Mutating a minibinder against an ABM domain-containing protein

The target is an ABM domain-containing protein from Aspergillus.

Target sequence: MSENLQFFTDLDPENPFTKQVQQTRGPVTLVNTFIVPQGKMDEFLRVWKDDAAFMKAQPGFLSAQLYRGVESNVIINVANWETSANLANAVLSSYFQENLKRYPEGLKICPQLLEKMAIPNLCTA

Starting binder: SEDEQFLANLKFFLDFLIELAERLAESDSPKEREQIKEQMLSIIDTMIDLIERFRERKRRRRRR

Computed backbone of the complex, before any changes:
Amino acid sequence: MSENLQFFTDLDPENPFTKQVQQTRGPVTLVNTFIVPQGKMDEFLRVWKDDAAFMKAQPGFLSAQLYRGVESNVIINVANWETSANLANAVLSSYFQENLKRYPEGLKICPQLLEKMAIPNLCTA
Amino acid sequence: SEDEQFLANLKFFLDFLIELAERLAESDSPKEREQIKEQMLSIIDTMIDLIERFRERKRRRRRR
């Protein structure tokens, strides 16, 4: 079976990531979901490590945690940034854009930009 | 389909360009304007690469 290029989707097409990240917001959390093609996990992780190292050095980077779905090829990265503009600049850099070519073909990517909600006695923001 | 996936990816980067164009139109800072222009060029380069990879994949399939 021929595998395609990487491809992006949005959970909420009316509010796509490309629009979200251009808003003036902060602090923000990126939840980026990857569906890694079978047999491609090591290849994915090699590229992701280079991207993460780059991101860690960017202005406004706060933290990141990578998760793997239990018995799954789903990977979720949860990253915190001081501002959406900081994240936008990092993603739009020539370095990050060039590194996109290195990810395995058929990788599905679903980014979502979030803000913490404060719910009394349950959640802090 | 592979064609639909390619078009979805192309649209993703086109949406970035539209948002960047809006920011460029609103910016009065020469430094910010130059940065936005560089970001737009980077996205255009990515889109060209996507198109070339898609074309090459289609050409290989026609030979098989």

All structures and effects on binding here are a model's predictions, presumably reasonable guesses, but not measurements.

Problem: Can you tell me whether the N9T mutant is predicted to lose or gain affinity relative to the starting binder?

Solution: It gains a great deal of predicted affinity, becoming the best design so far. In the binder's first helix, Asn9 hydrogen-bonds to the target backbone at Gln6 and Phe8. Threonine keeps the Phe8 bond and adds packing against target Phe7 and Phe8, probably helped by its methyl group.

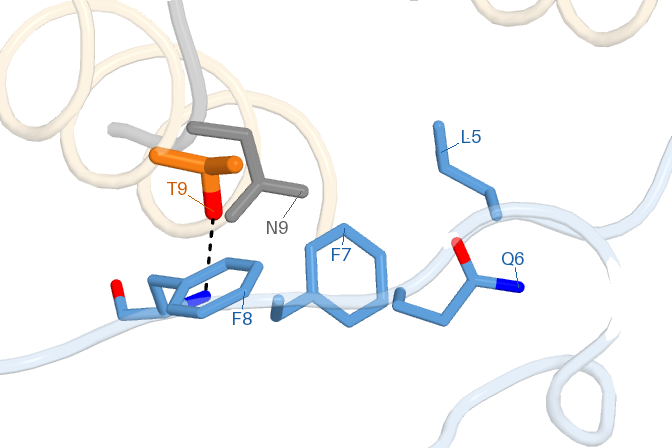
N9T beside target Gln6, Phe7 and Phe8, with the old side chain gray, the new orange and target residues blue. Only one of the repeated predictions is pictured each time, with dashes for its possible hydrogen bonds; a bond that most other predictions lack is treated as absent in the text.

Problem: Is the binder predicted to be worse after Q39W than the best design so far?

Solution: Yes, it is expected to bind worse. Gln39, in the binder's second helix, hydrogen-bonds to target Asn89 and rests against Leu92. Tryptophan touches both but loses the bond, and may be too bulky.

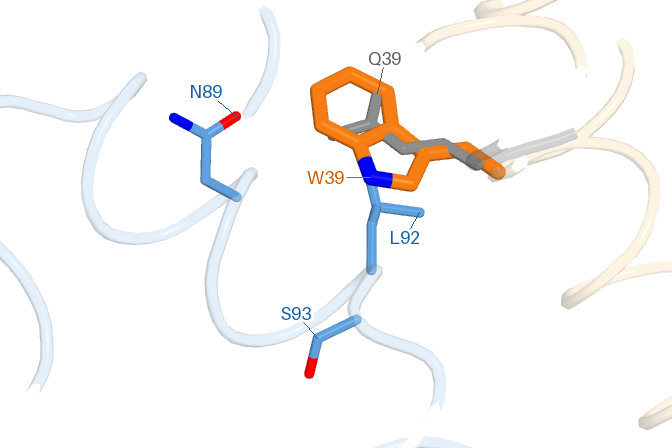
Q39W beside target Asn89, Leu92 and Ser93.

Problem: Would T9S be a step backward?

Solution: Yes, predicted binding worsens. Serine keeps the backbone bond to target Phe8 but no longer reaches Phe7, suggesting that threonine's methyl group matters.

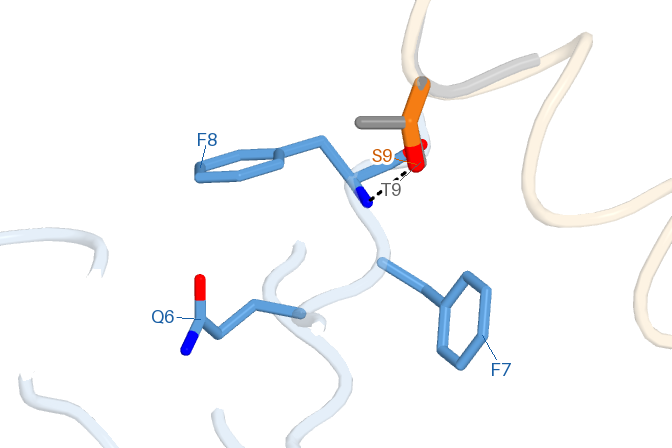
T9S beside target Gln6, Phe7 and Phe8.

Problem: What does F12E do to binding?

Solution: It greatly weakens predicted binding. The binder's Phe12, on the first helix, nestles among target Phe8, Asp10, Phe17, Thr18 and Pro111. Glutamate gives up that largely hydrophobic packing and brings a negative charge near Asp10.

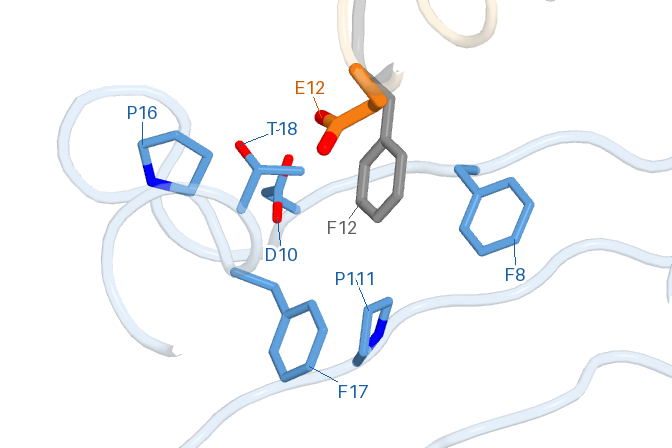
F12E among target Phe8, Asp10, Phe17, Thr18 and Pro111.

Problem: Does F12L+T46D+F54Y+R60K disrupt association with the target?

Solution: Yes, predicted association suffers badly, and the binder cannot be placed reliably. The mutations alter the binder's Phe12 packing, Thr46's hydrogen bond to target Gln97, Phe54's contact with target Leu5 and Arg60's salt bridge to target Glu3. None can be blamed alone.

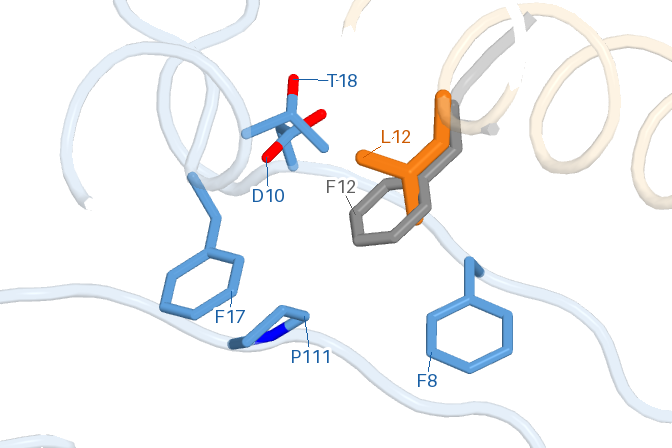
F12L, laid onto the earlier design's pose, among target Phe8, Phe17 and Thr18.

Problem: Does the S42A+D49H mutant lose or gain affinity?

Solution: It gains predicted affinity, and both second-helix mutations are carried forward. Binder Ala42 settles against target Gln97, which serine only grazes. His49 trades aspartate's salt bridge with target Lys101 for packing, and hydrogen-bonds to the target's Asn4 backbone. Binder Asp45 now pairs with that lysine. Either mutation could be responsible.

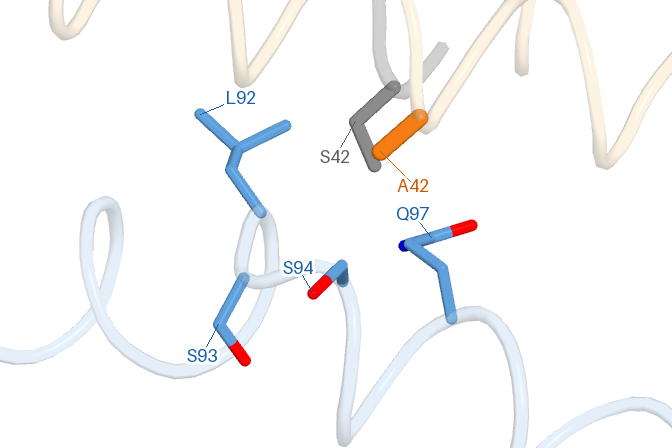
S42A beside target Leu92, Ser94 and Gln97.

Problem: Is this a worse binder after F6L+F12L+D45N+R53S?

Solution: Yes, it is predicted to bind far worse. The binder's Leu12 reaches only target Thr18, its Leu6 scarcely meets target Leu5, and its Asn45 cannot form the salt bridge to target Lys101. Binder Ser53 bonds to the target backbone at Glu3 and Asn4, apparently without making up the losses.

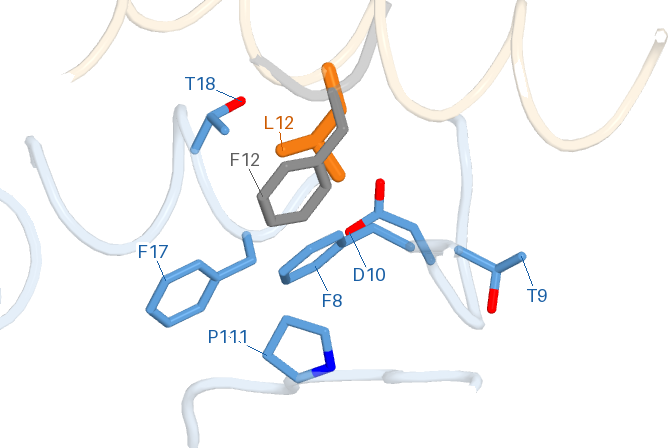
F12L among target Phe8, Phe17, Thr18 and Pro111.

Problem: Would R23H set this binder back?

Solution: No, predicted binding more or less stands still, and the mutation is not kept. On the first helix, a hydrogen bond to target Gln22 becomes a packing contact, so that bond seems dispensable.

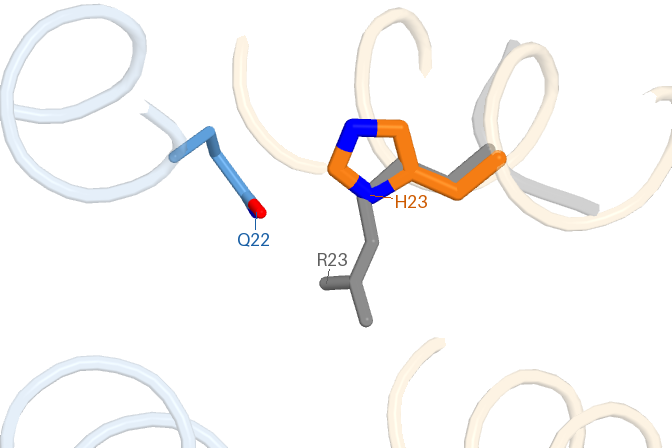
R23H beside target Gln22.

Problem: What does H49D+R53H do to binding?

Solution: It weakens modelled binding sharply. Binder Asp49 regains its salt bridge to target Lys101, but loses the bond to target Asn4 and sits near the target's Glu3 and Glu98, where repulsion is plausible. Binder His53 keeps arginine's packing and hydrogen-bonds to target Glu3 and Glu105, though it carries less positive charge.

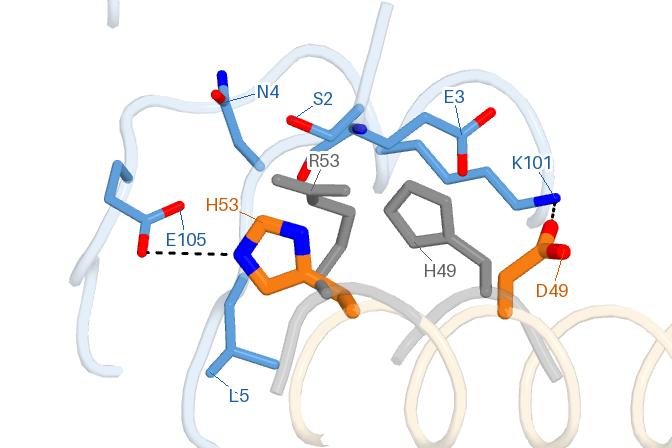
H49D+R53H near target Glu3, Asn4, Lys101 and Glu105.

Problem: Does R53Y disrupt the binder's association?

Solution: Yes, predicted association is weaker. The binder's Arg53, on the second helix, lies along target Glu3, Asn4 and Leu5. Tyrosine keeps only Leu5 of these and hydrogen-bonds to target Glu105, while binder His49 loses its backbone bond. A looser hold on the start of the target chain may explain the decline.

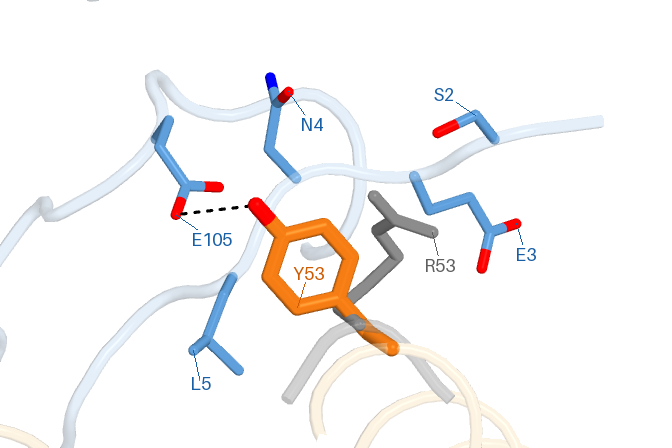
R53Y near target Glu3, Asn4, Leu5 and Glu105.

Problem: Could you say whether Q5E+F16L loses or gains affinity?

Solution: Neither, by prediction, so the best design so far stays. In the first helix, Glu5 adds a salt bridge to target Lys108, while the smaller Leu16 keeps target Thr18 and Leu92 but loses Phe17 and Val21. A gain and a loss may cancel.

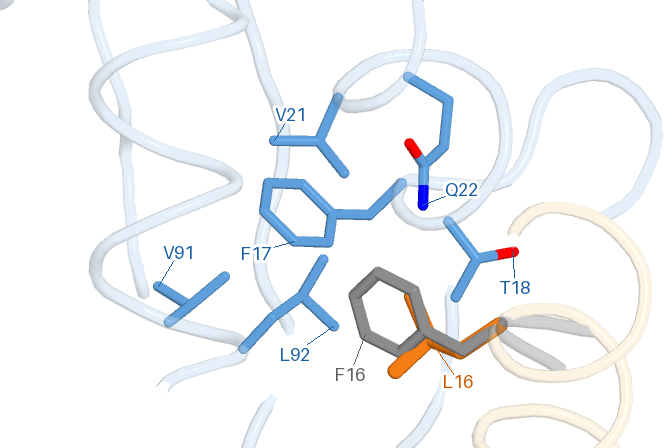
F16L among target Phe17, Thr18, Val21 and Leu92.

Problem: Is the binder worse after E2M+T9Y?

Solution: Yes, predicted binding is far worse, with no trustworthy arrangement of the complex. Both original residues touch target Phe7. Tyrosine may not fit where threonine meets the target backbone, but its effect is not isolated.

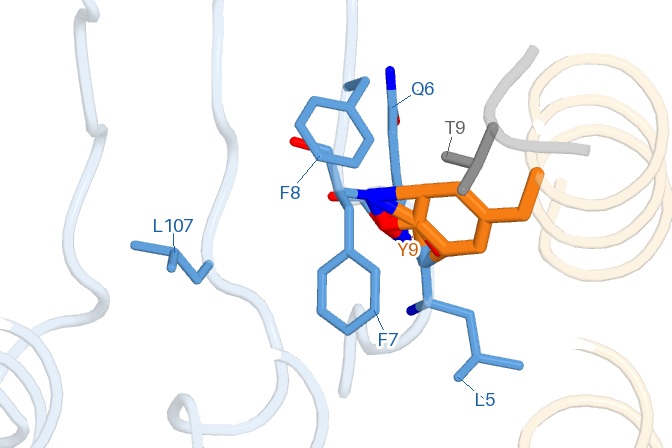
T9Y near target Gln6, Phe7, Phe8 and Leu107.

Problem: Would F13L+Q39R be a step backward?

Solution: Yes, computed binding worsens greatly, and the binder's position becomes uncertain. Its first-helix Phe13 had rested against target Phe8 and Leu100, and its Gln39 against target Asn89 and Leu92. Shrinking one and lengthening the other could disturb both patches.

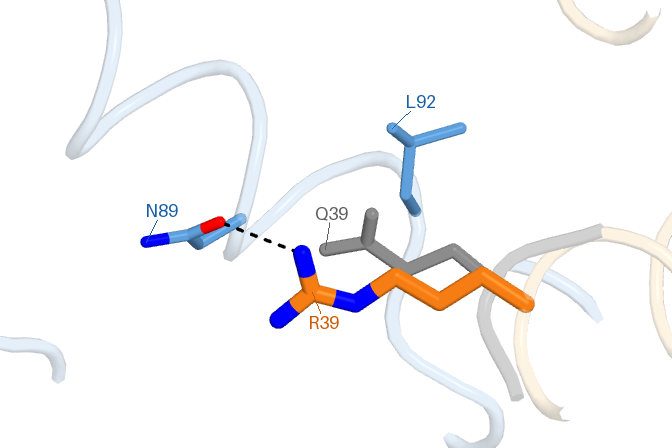
Q39R beside target Asn89 and Leu92.

Problem: What does R53D do to binding?

Solution: It weakens predicted binding severely. Aspartate loses arginine's packing along target Glu3, Asn4 and Leu5 and lies near Glu105. This acidic region probably repels another negative charge.

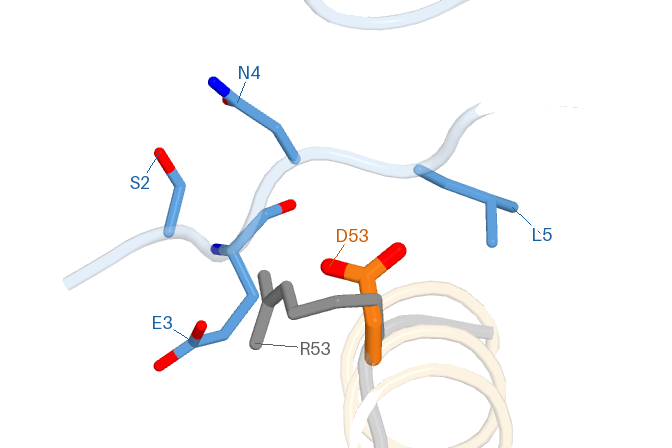
R53D near target Ser2, Glu3, Asn4 and Leu5.

Problem: Does E2L+Q5D+L20Q+I43L disrupt association?

Solution: No, predicted association is promoted, and this becomes the best design so far. On the first helix, Leu2 and Asp5 maintain contact with target Phe7, and Asp5 adds a salt bridge to target Lys108. Binder Gln20 and Leu43 still touch target Leu92, though position 43 lets go of target Gln97. The bridge may help, but the credit belongs to the whole set.

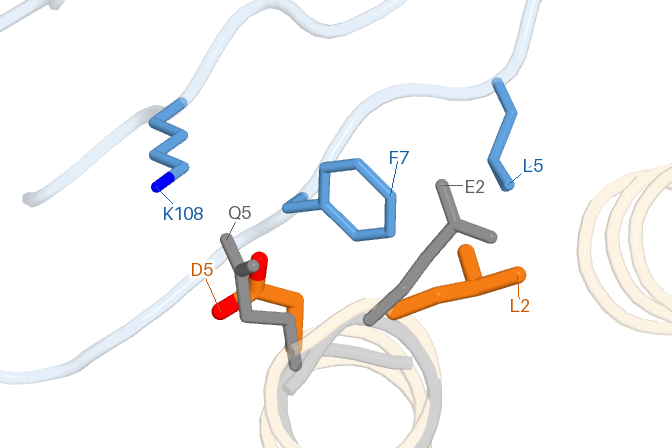
E2L+Q5D near target Leu5, Phe7 and Lys108.

Problem: Would you expect F6H+R23A+H49I+F54I to lose or gain affinity?

Solution: It loses much predicted affinity. Binder Ile49 still touches target Lys101 but gives up Ser2 and the Asn4 backbone bond, and binder Phe13 parts from target Leu100. The binder's His6 gains packing with target Phe7, while its positions 23 and 54 lose only marginal contacts. Position 49 is a plausible but unproven cause.

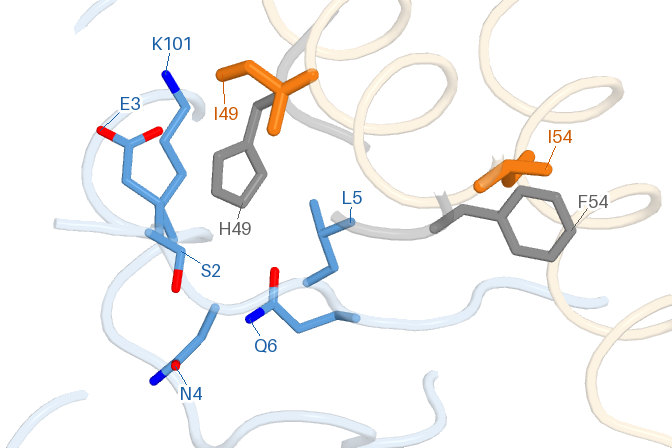
H49I+F54I near target Ser2, Asn4, Leu5 and Lys101.

Problem: Is the binder worse after F6M+L50F?

Solution: Yes, it is modelled to bind far worse. Binder Met6 meets target Phe7, and second-helix position 50 switches from target Leu5 to Gln6 and Phe8. The binder's His49, Arg53 and Arg57 all lose contacts near the start of the target chain, perhaps because the new ring displaces that segment.

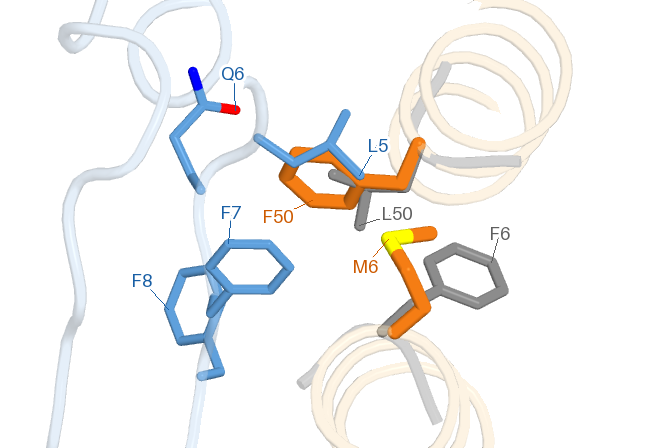
F6M+L50F near target Leu5, Gln6, Phe7 and Phe8.

Problem: Would Q39R alone be a step backward?

Solution: Yes, predicted binding worsens. Arginine retains both the hydrogen bond to target Asn89 and the contact with Leu92, so these contacts do not explain the decline.

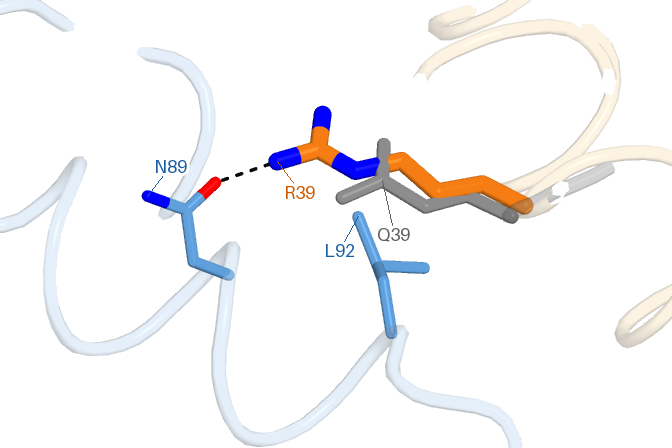
Q39R beside target Asn89 and Leu92.

The best design overall carries E2L+Q5D+N9T+L20Q+S42A+I43L+D49H. It is predicted to bind far better than the starting binder, through a confidently modelled interface.

Final binder: SLDEDFLATLKFFLDFLIEQAERLAESDSPKEREQIKEQMLALIDTMIHLIERFRERKRRRRRR

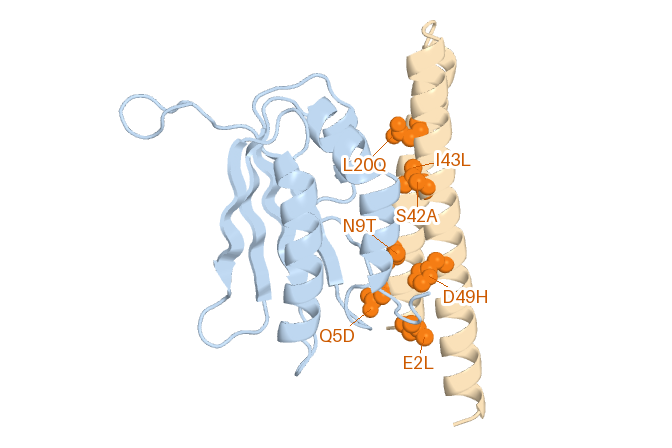
The final complex, with the target pale blue, the binder pale orange and side chains that differ from the start as orange spheres.

What does this target want? On the binder's first helix, the predictions favor threonine at position 9, which both bonds to the target backbone and packs against its Phe7 and Phe8. Phenylalanines at 12, 13 and 16 cover the largely hydrophobic surface nearby, with the clearest evidence for 12. An acid at 5 can pair with target Lys108, though its benefit is never isolated.

On the second helix, the predictions favor glutamine over bulkier residues at 39, alanine at 42 together with histidine at 49, and arginine at 53 along the start of the target chain. They argue against acids at 12 and 53, and probably at 49. Less certainly, since other mutations accompany them, they also warn against large aromatic rings at 9 and 50.